# Side-chain edits in a nanobody against bacterial ribonuclease P protein

The target is the protein component of bacterial ribonuclease P, the enzyme that matures the 5′ end of transfer RNA. The site spans strands with exposed hydrophobic side chains and the adjoining helices and loops, which are rich in arginine and lysine.

Target sequence: MVPVNRGAFCFPRAARLGKNRNYRYVYRKGKSFPSRSVVLIYLRAKELKIGFSVSGKVGNAVVRNRVRRWLREDVRLLRPNLKPGKYIFVARSSAAEIEHGALTREIRRTLERAELLKEDQ

Starting nanobody sequence: QVQLVESGGGMVQPGGSLRLSCAASGFTFSNYFMSWVRRAPGKGPEWVSSIFFDGSMALYADSVKGRFTISRDNAKNTLYLQMNSLKPEDTALYYCAKSLGLEGLNFSDWGQGTQVTVSS

Predicted starting complex, target first:
């Protein structure tokens, strides 16, 4: 039972990082993998938990909500292929100026560079 | 080629203040977390402070919390460390580092260091 409405769709509750203290811990202990428009922070863990961060420096509320939605959509589609661990996808100010397809390619390349996509044995 | 050049060190009495600077070049400064790390005489490196790539969040080692303030100016490609209420235990060579994470000693590059000496 997941509420779905326009512009508010997000991950299942169990896959979210949730609380602010969980974000702080991942920021503190995780490793960063920067790209042009997104920084990935990753911390190895048994569970898969995913969070998104889009600060006021990215733009106004409309721009921030759009970028957040794009991040969530792209990562949702990749989620079955992600290795376990805690992920934060942090939007940079340049994310306001790119198209969704470019952001999608950046996220995939960043995950590949970080070696965080599963490969069958 | 990544370059990190620290400055602003010197000798001060206990309770004094210093402001360290780090000029960065050879990489997109605003892409990276930045850290200060220090090495006291006869000791290994100790993480001091880190700052988020956009300056929105900073972390401090417990030993310096409340006394030191990290900041950055992304327009000038410069990292700063304001050090107040200095103690003899703060005597060390201070390094600016291009960080792969916010806490600890996970760096891709660091500079030559600037000496801070706190003695009565």
């Amino acid at each position: 039972m997941v509420p779905v409405n326009r512009g508010a769709f997000c991950f299942p509750r169990a896959a979210r990082l949730g609380k602010n203290r969980n974000y702080r811990y991942v920021y503190r202990k995780g490793k960063s993998f920067p790209s042009r428009s997104v920084v990935l922070i990753y911390l190895r863990a048994k569970e898969l938990k995913i969070g998104f961060s889009v600060s006021g420096k990215v733009g106004n509320a409309v721009v921030r909500n759009r970028v957040r939605r794009w991040l969530r959509e792209d990562v949702r589609l990749l989620r079955p292929n992600l290795k376990p661990g805690k992920y934060i996808f942090v939007a940079r100010s340049s994310a306001a100026e790119i198209e969704h397809g470019a952001l999608t390619r950046e996220i995939r390349r960043t995950l590949e560079r970080a070696e965080l996509l599963k490969e069958d044995q | 080629q990544v370059q990190l050049v620290e400055s602003g060190g010197g000798m001060v009495q206990p309770g004094g203040s210093l402001r360290l600077s780090c000029a960065a070049s050879g990489f997109t400064f605003s892409n990276y977390f930045m850290s200060w790390v220090r090495r006291a005489p006869g000791k290994g490196p100790e993480w001091v402070s880190s700052i988020f790539f956009d300056g929105s969040m900073a972390l401090y080692a417990d030993s310096v919390k409340g006394r030191f303030t990290i900041s950055r100016d992304n327009a000038k490609n410069t990292l700063y460390l304001q050090m107040n209420s200095l103690k003899p235990e703060d005597t060390a060579l201070y390094y600016c580092a291009k960080s792969l994470g916010l806490e600890g000693l996970n760096f891709s590059d660091w500079g030559q260091g600037t000496q801070v000496t706190v003695s009565s």

All structures and binding changes here are computed predictions, not measurements. Numbering is sequential along each chain and follows no antibody scheme.

In the starting model, the binder's CDR1 loop lies against target Ser32, Pro34, Ile41 and Arg92. CDR2 covers target Tyr27, Val39 and Val90, while CDR3 follows the target from Tyr27 to Ser32. Each mutant is made from the baseline, the best binder design so far.

## 1. F33Y

Binder Phe33, in CDR1, rests against target Ser32 and Ile41. The F33Y form is predicted to perform worse than the baseline. The mutant cannot be placed reliably on the target, so its contacts are unknown. One possibility is that the added hydroxyl is costly to bury beside an isoleucine.

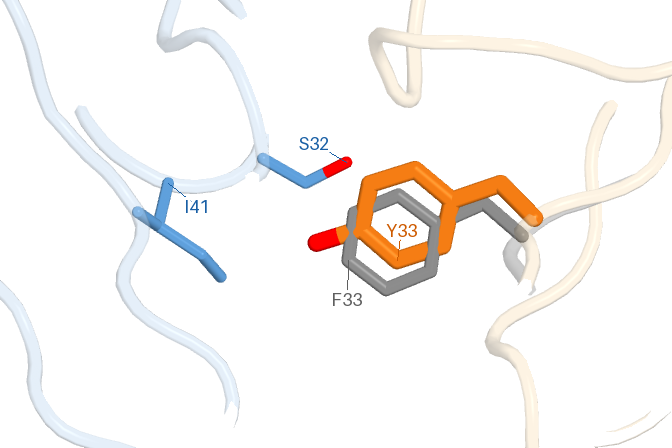
F33Y near target Ser32 and Ile41, with the old side chain in gray, the new one in orange and target residues in blue. The close-ups each come from a single predicted structure, whose polar contacts are dashed; a bond that most other predictions lack is treated as absent in the text.

## 2. G101L/N106Y

In CDR3, binder Gly101 grazes target Gly30 and Ser32, and binder Asn106 just reaches target Lys31. With both enlarged, binding is expected to decrease relative to the baseline. No dependable pose emerges. Crowding is a possible cause, but neither edit can be singled out.

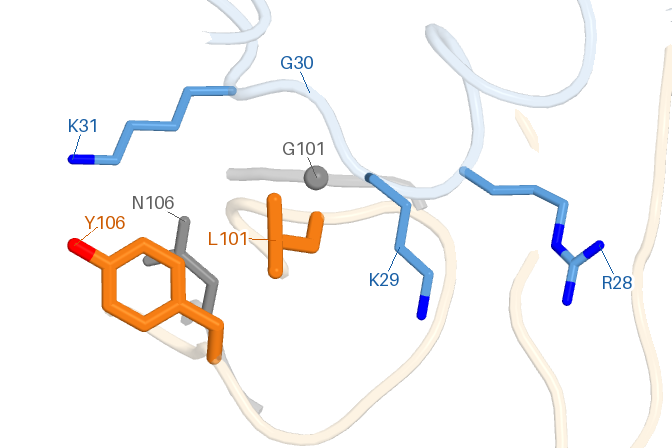
G101L/N106Y with target Arg28, Lys29, Gly30 and Lys31.

## 3. L100S

Binder Leu100, in CDR3, lies against target Lys31 and hydrogen-bonds through its backbone to target Ser32. The L100S mutant shows poorer predicted binding, and its placement is uncertain. Serine can make the same backbone bonds, so the loss of nonpolar surface is a plausible cause.

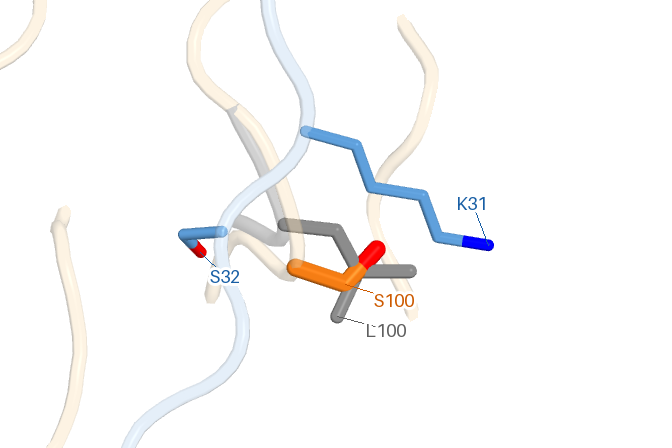
L100S beside target Lys31 and Ser32.

## 4. N31D/F33Y

In CDR1, binder Asn31 hydrogen-bonds to target Arg92, while binder Phe33 contacts target Ser32 and Ile41. Placed in the baseline, N31D/F33Y shifts predicted binding unfavorably. Aspartate could in principle pair with the arginine, but the model is too uncertain to show this. F33Y is unfavorable alone, so the effect of N31D remains unclear.

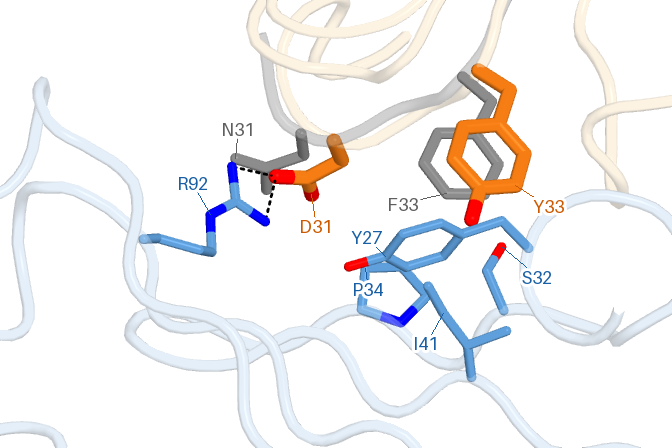
N31D/F33Y with target Tyr27, Ser32, Pro34, Ile41 and Arg92.

## 5. L102Y

Binder Leu102, in CDR3, sits against target Tyr27. The L102Y form is modelled to perform worse than the baseline. No trustworthy contacts are available to explain this, although a rigid ring may fit poorly in a space that suits an aliphatic chain.

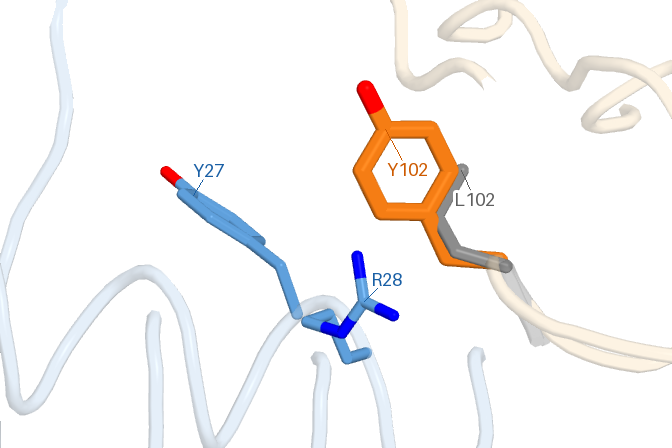
L102Y beside target Tyr27 and Arg28.

## 6. F52W/N106F

Binder Phe52, in CDR2, contacts target Tyr27 and Val90, and binder Asn106 lightly touches target Lys31. With both edits, binding is expected to fall below the baseline, which remains the starting design. The complex is not confidently resolved. Either larger side chain might disturb the fit.

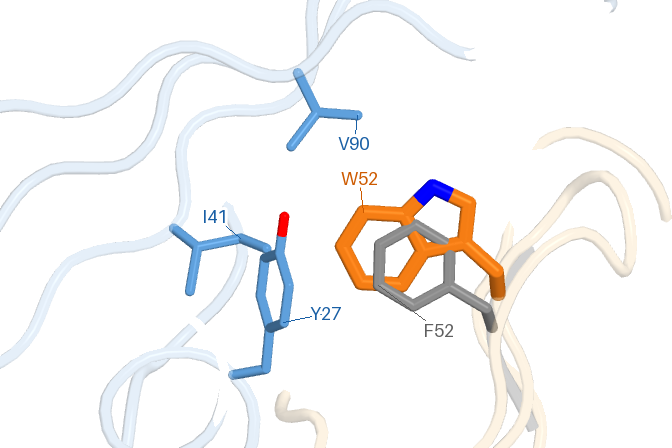
F52W with target Tyr27, Ile41 and Val90.

## 7. G101T

Binder Gly101 has no side chain and makes only marginal contact with target Gly30 and Ser32. The G101T mutant shows far better predicted binding and becomes the baseline.

The threonine nestles against target Lys29, Gly30 and Lys31. Binder Leu102 gains a backbone-to-backbone hydrogen bond with target Arg28, and binder Phe52 reaches target Ile41, although binder Leu100 loses one of its bonds to target Ser32. A small, β-branched residue probably both fills a gap and restrains CDR3 in a shape that matches the target backbone.

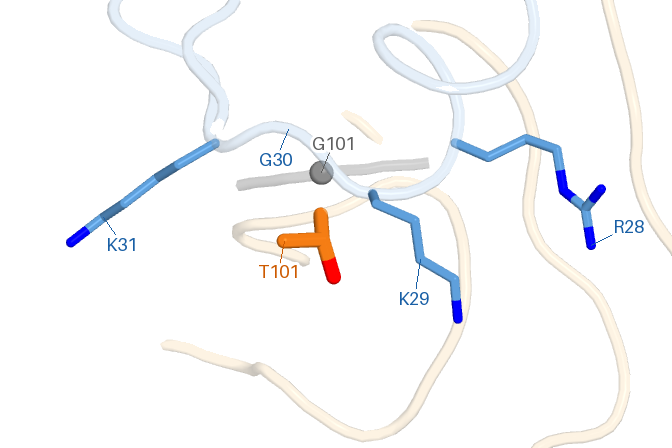
G101T with target Arg28, Lys29, Gly30 and Lys31.

## 8. F33Y/T101S

Binder Phe33 contacts target Ser32 and Ile41, and binder Thr101 covers target Lys29 to Lys31. In the baseline, F33Y/T101S causes a large unfavorable shift in predicted binding. The mutant has no reliable pose. Removing the threonine methyl group may loosen CDR3, but that effect cannot be separated from the cost of F33Y.

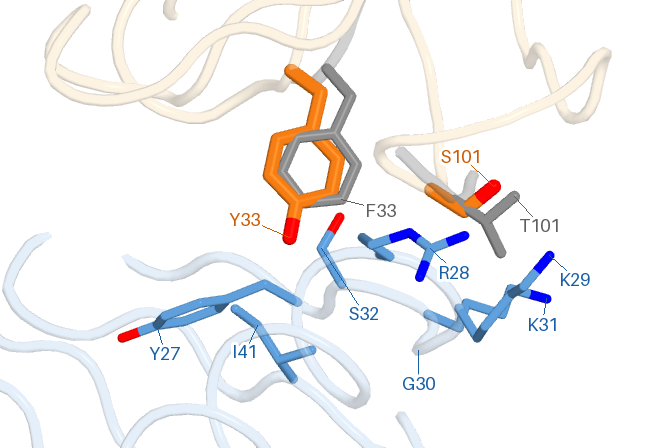
F33Y/T101S with target Tyr27 through Ser32 and Ile41.

## 9. F52I

Binder Phe52 now bridges target Tyr27 and Ile41. The F52I form is predicted to perform worse than the baseline. The isoleucine makes no persistent target contact, which suggests that it is too short to replace the ring in this setting. A new hydrogen bond from binder Ser30 to target Arg92 apparently does not compensate.

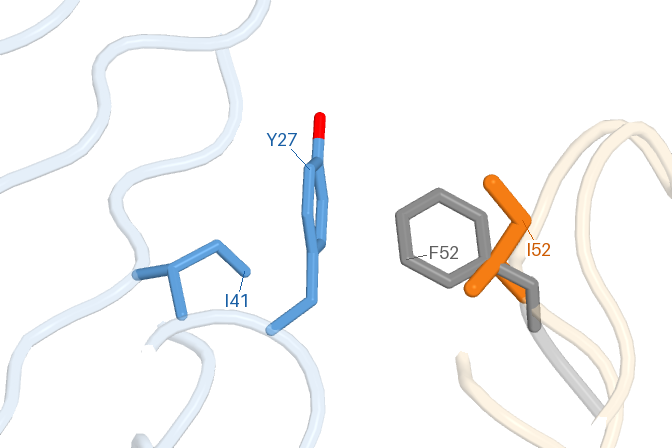
F52I near target Tyr27 and Ile41.

## 10. A58T/L102M

Binder Ala58, in CDR2, has no lasting target contact. Binder Leu102 touches target Tyr27 and Arg28 and shares a backbone hydrogen bond with the latter. With A58T/L102M, binding is expected to increase, and both edits join the baseline.

Methionine keeps the leucine's contacts, and binder Thr58 still does not engage the target, so the contacts leave the gain unexplained. The flexible methionine may fit more closely, or the threonine may support CDR2.

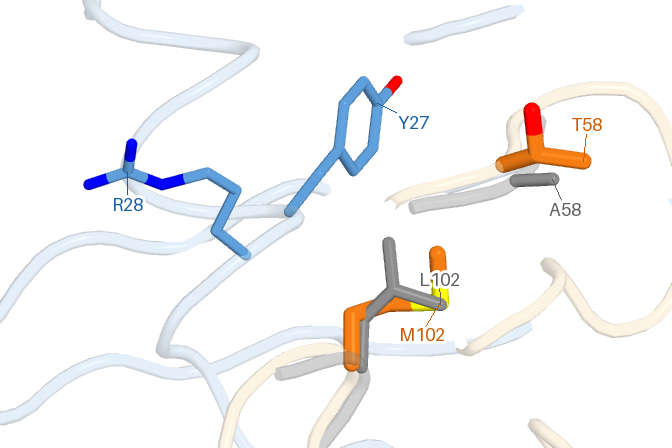
A58T/L102M with target Tyr27 and Arg28.

## 11. L100D

In this baseline, binder Leu100 pairs its backbone with that of target Ser32. The L100D mutant shows poorer computed binding. Aspartate keeps the bond and touches target Lys31 without forming a salt bridge, while binder Thr101 loses contact with target Lys29. The leucine may help position its neighbor in a way that an added negative charge cannot replace.

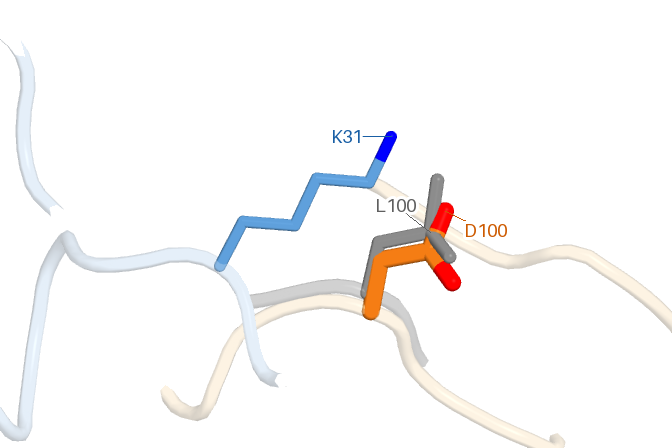
L100D beside target Lys31.

## 12. L100S

Serine now replaces the same binder Leu100, whose backbone bonds to target Ser32. Placed in the current baseline, L100S shifts predicted binding unfavorably. Serine retains the bond and touches target Lys31, but binder Thr101 separates from target Lys29 and binder Phe33 from target Ile41. These losses again suggest that leucine supports the surrounding interface.

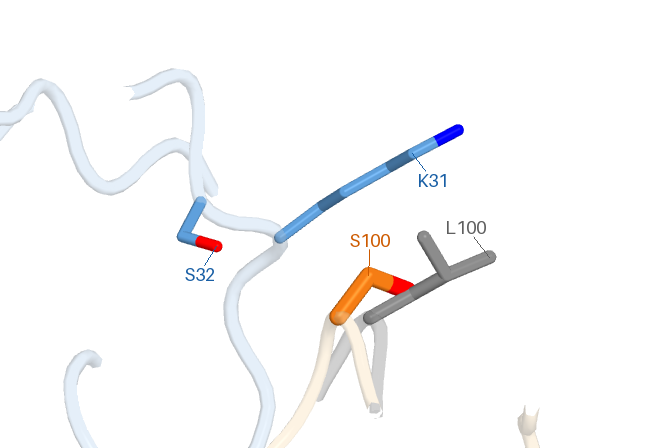
L100S with target Lys31 and Ser32.

## 13. F33Y/L100S

Binder Phe33 and Leu100 both meet target Ser32, and the phenylalanine also contacts target Ile41. The F33Y/L100S form is predicted to perform far worse than the baseline.

The tyrosine touches target Ser32 but not Ile41. Binder Ser100 contacts target Lys31 and adds a bond to target Ser32, yet binder Thr101 loses target Lys29 and binder Met102 loses its backbone bond to target Arg28. Each edit is unfavorable alone, and together they appear to loosen the seating of CDR3.

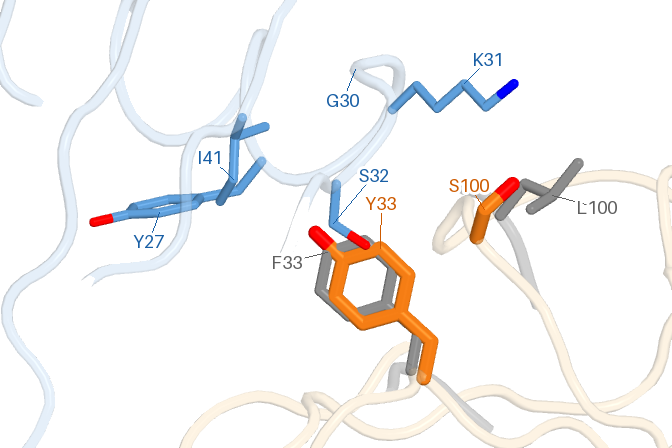
F33Y/L100S with target Tyr27, Gly30, Lys31, Ser32 and Ile41.

## 14. S30E/F52I

Binder Ser30, in CDR1, bonds through its backbone to target Arg92, and binder Phe52 contacts target Tyr27 and Ile41. With S30E/F52I, binding is expected to increase, and this mutant becomes the baseline.

Glutamate keeps the backbone bond and adds a hydrogen bond to target Ser93, while isoleucine touches target Tyr27. Binder Asn31 trades target Pro34 for contact with Val39 and hydrogen bonds to the backbone of target Ser35 and Arg36. In CDR2, binder Phe53 loses target Val90, and binder Asp54 loses its bond to target Lys57.

Closer engagement of CDR1 seems to outweigh these losses. F52I alone is unfavorable in an earlier baseline, but S30E is never tested alone, so the gain is assigned to the pair.

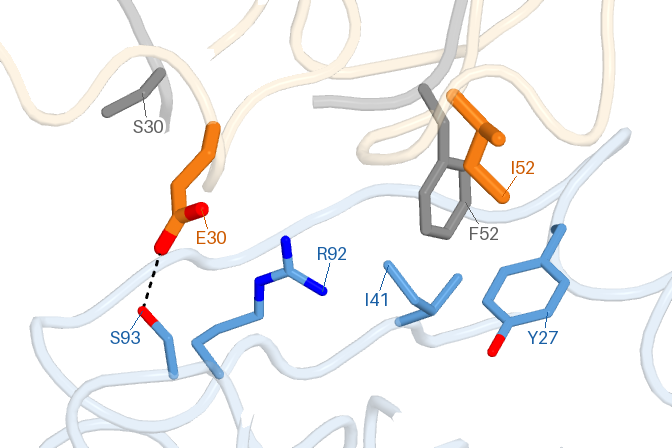
S30E/F52I with target Tyr27, Ile41, Arg92 and Ser93.

## 15. S56G

Binder Ser56, in CDR2, only brushes target Arg24. The S56G mutant shows essentially unchanged predicted binding and is not carried forward. Glycine makes no stable target contact, while binder Glu30 gains a bond to the backbone of target Ser93 and binder Phe53 regains target Val90. The serine side chain probably contributes little.

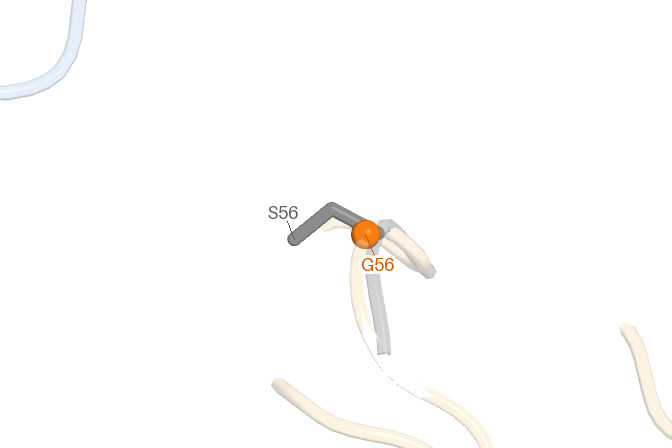
S56G, with no target residue close enough to be drawn.

## 16. S56M/L59V

Binder Ser56 lies at the edge of target Arg24, and binder Leu59, also in CDR2, leans on target Arg28. S56M/L59V leaves predicted binding about where it was, and the baseline stands.

Valine preserves the arginine contact, and methionine finds no regular partner. Binder Phe53 and Glu103 gain packing against target Val90 and Arg28, respectively, while binder Met57 loses target Arg24. The two positions may be tolerant, or these changes may cancel.

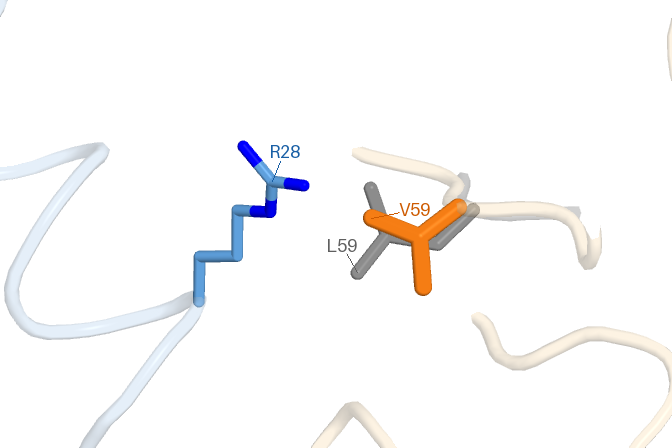
L59V beside target Arg28.

## 17. M57L/T101L

Binder Met57, in CDR2, lies along target Arg24 and Arg28, and binder Thr101 contacts target Lys31. The M57L/T101L form is predicted to perform worse than the baseline.

Binder Leu57 only skims target Arg24, Tyr27 and Arg28, whereas binder Leu101 keeps the lysine contact and binder Phe53 regains target Val90. Losing methionine's reach is a plausible cause, although the bulkier residue in CDR3 may also contribute.

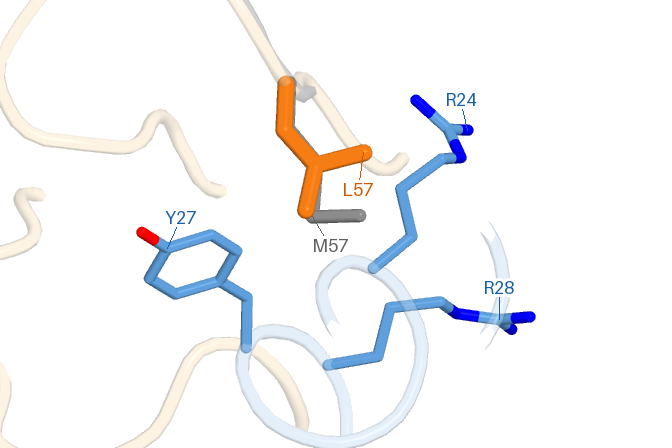
M57L with target Arg24, Tyr27 and Arg28.

## Final design and the target's preferences

The best design is mutant 14, which carries S30E/F52I/A58T/G101T/L102M. Its interface is modelled with confidence, and its predicted binding is far better than that of the starting nanobody.

Final sequence: QVQLVESGGGMVQPGGSLRLSCAASGFTFENYFMSWVRRAPGKGPEWVSSIIFDGSMTLYADSVKGRFTISRDNAKNTLYLQMNSLKPEDTALYYCAKSLTMEGLNFSDWGQGTQVTVSS

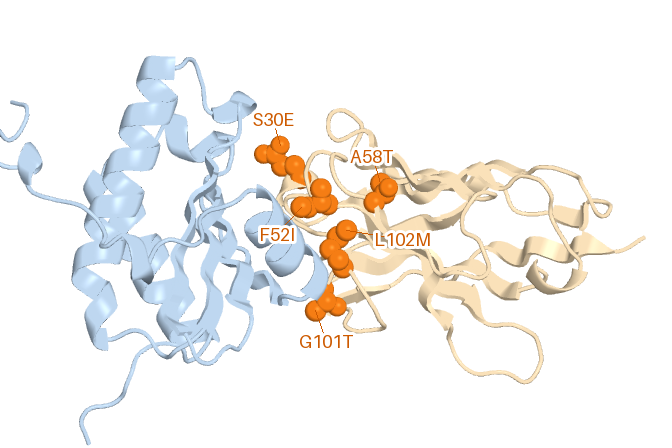
The final complex, with the target in pale blue, the binder in pale orange and side chains that differ from the start as orange spheres.

The predictions favor a CDR3 that closely follows the target from Arg28 to Ser32. Threonine at binder position 101 gives the clearest single gain. Around it, binder Leu100 pairs with the backbone of target Ser32, binder Met102 rests on target Arg28, and binder Glu103 forms salt bridges with target Arg28 and Lys29.

In CDR1, the favored design keeps a nonpolar ring, binder Phe33, over target Ile41. The polar binder residues Glu30 and Asn31 supply hydrogen bonds around target Arg92 and Ser93. CDR2 provides hydrophobic packing, with binder Phe53 on target Val39, Ile41 and Arg92, and binder Met57 along target Arg24 and Arg28. Isoleucine at binder position 52 is favored only in the design that also carries Glu30, while binder positions 56 and 59 appear more permissive.

The predictions argue against tyrosine at binder positions 33 and 102, and against serine or aspartate at 100. Tryptophan at 52, leucine at 57 or 101, serine at 101 and aromatics at 106 are also suspect, though they are tested only in pairs. Despite the site's positive charge, added acidity is not consistently favored, and close packing with well-placed hydrogen bonds appears to be the better guide.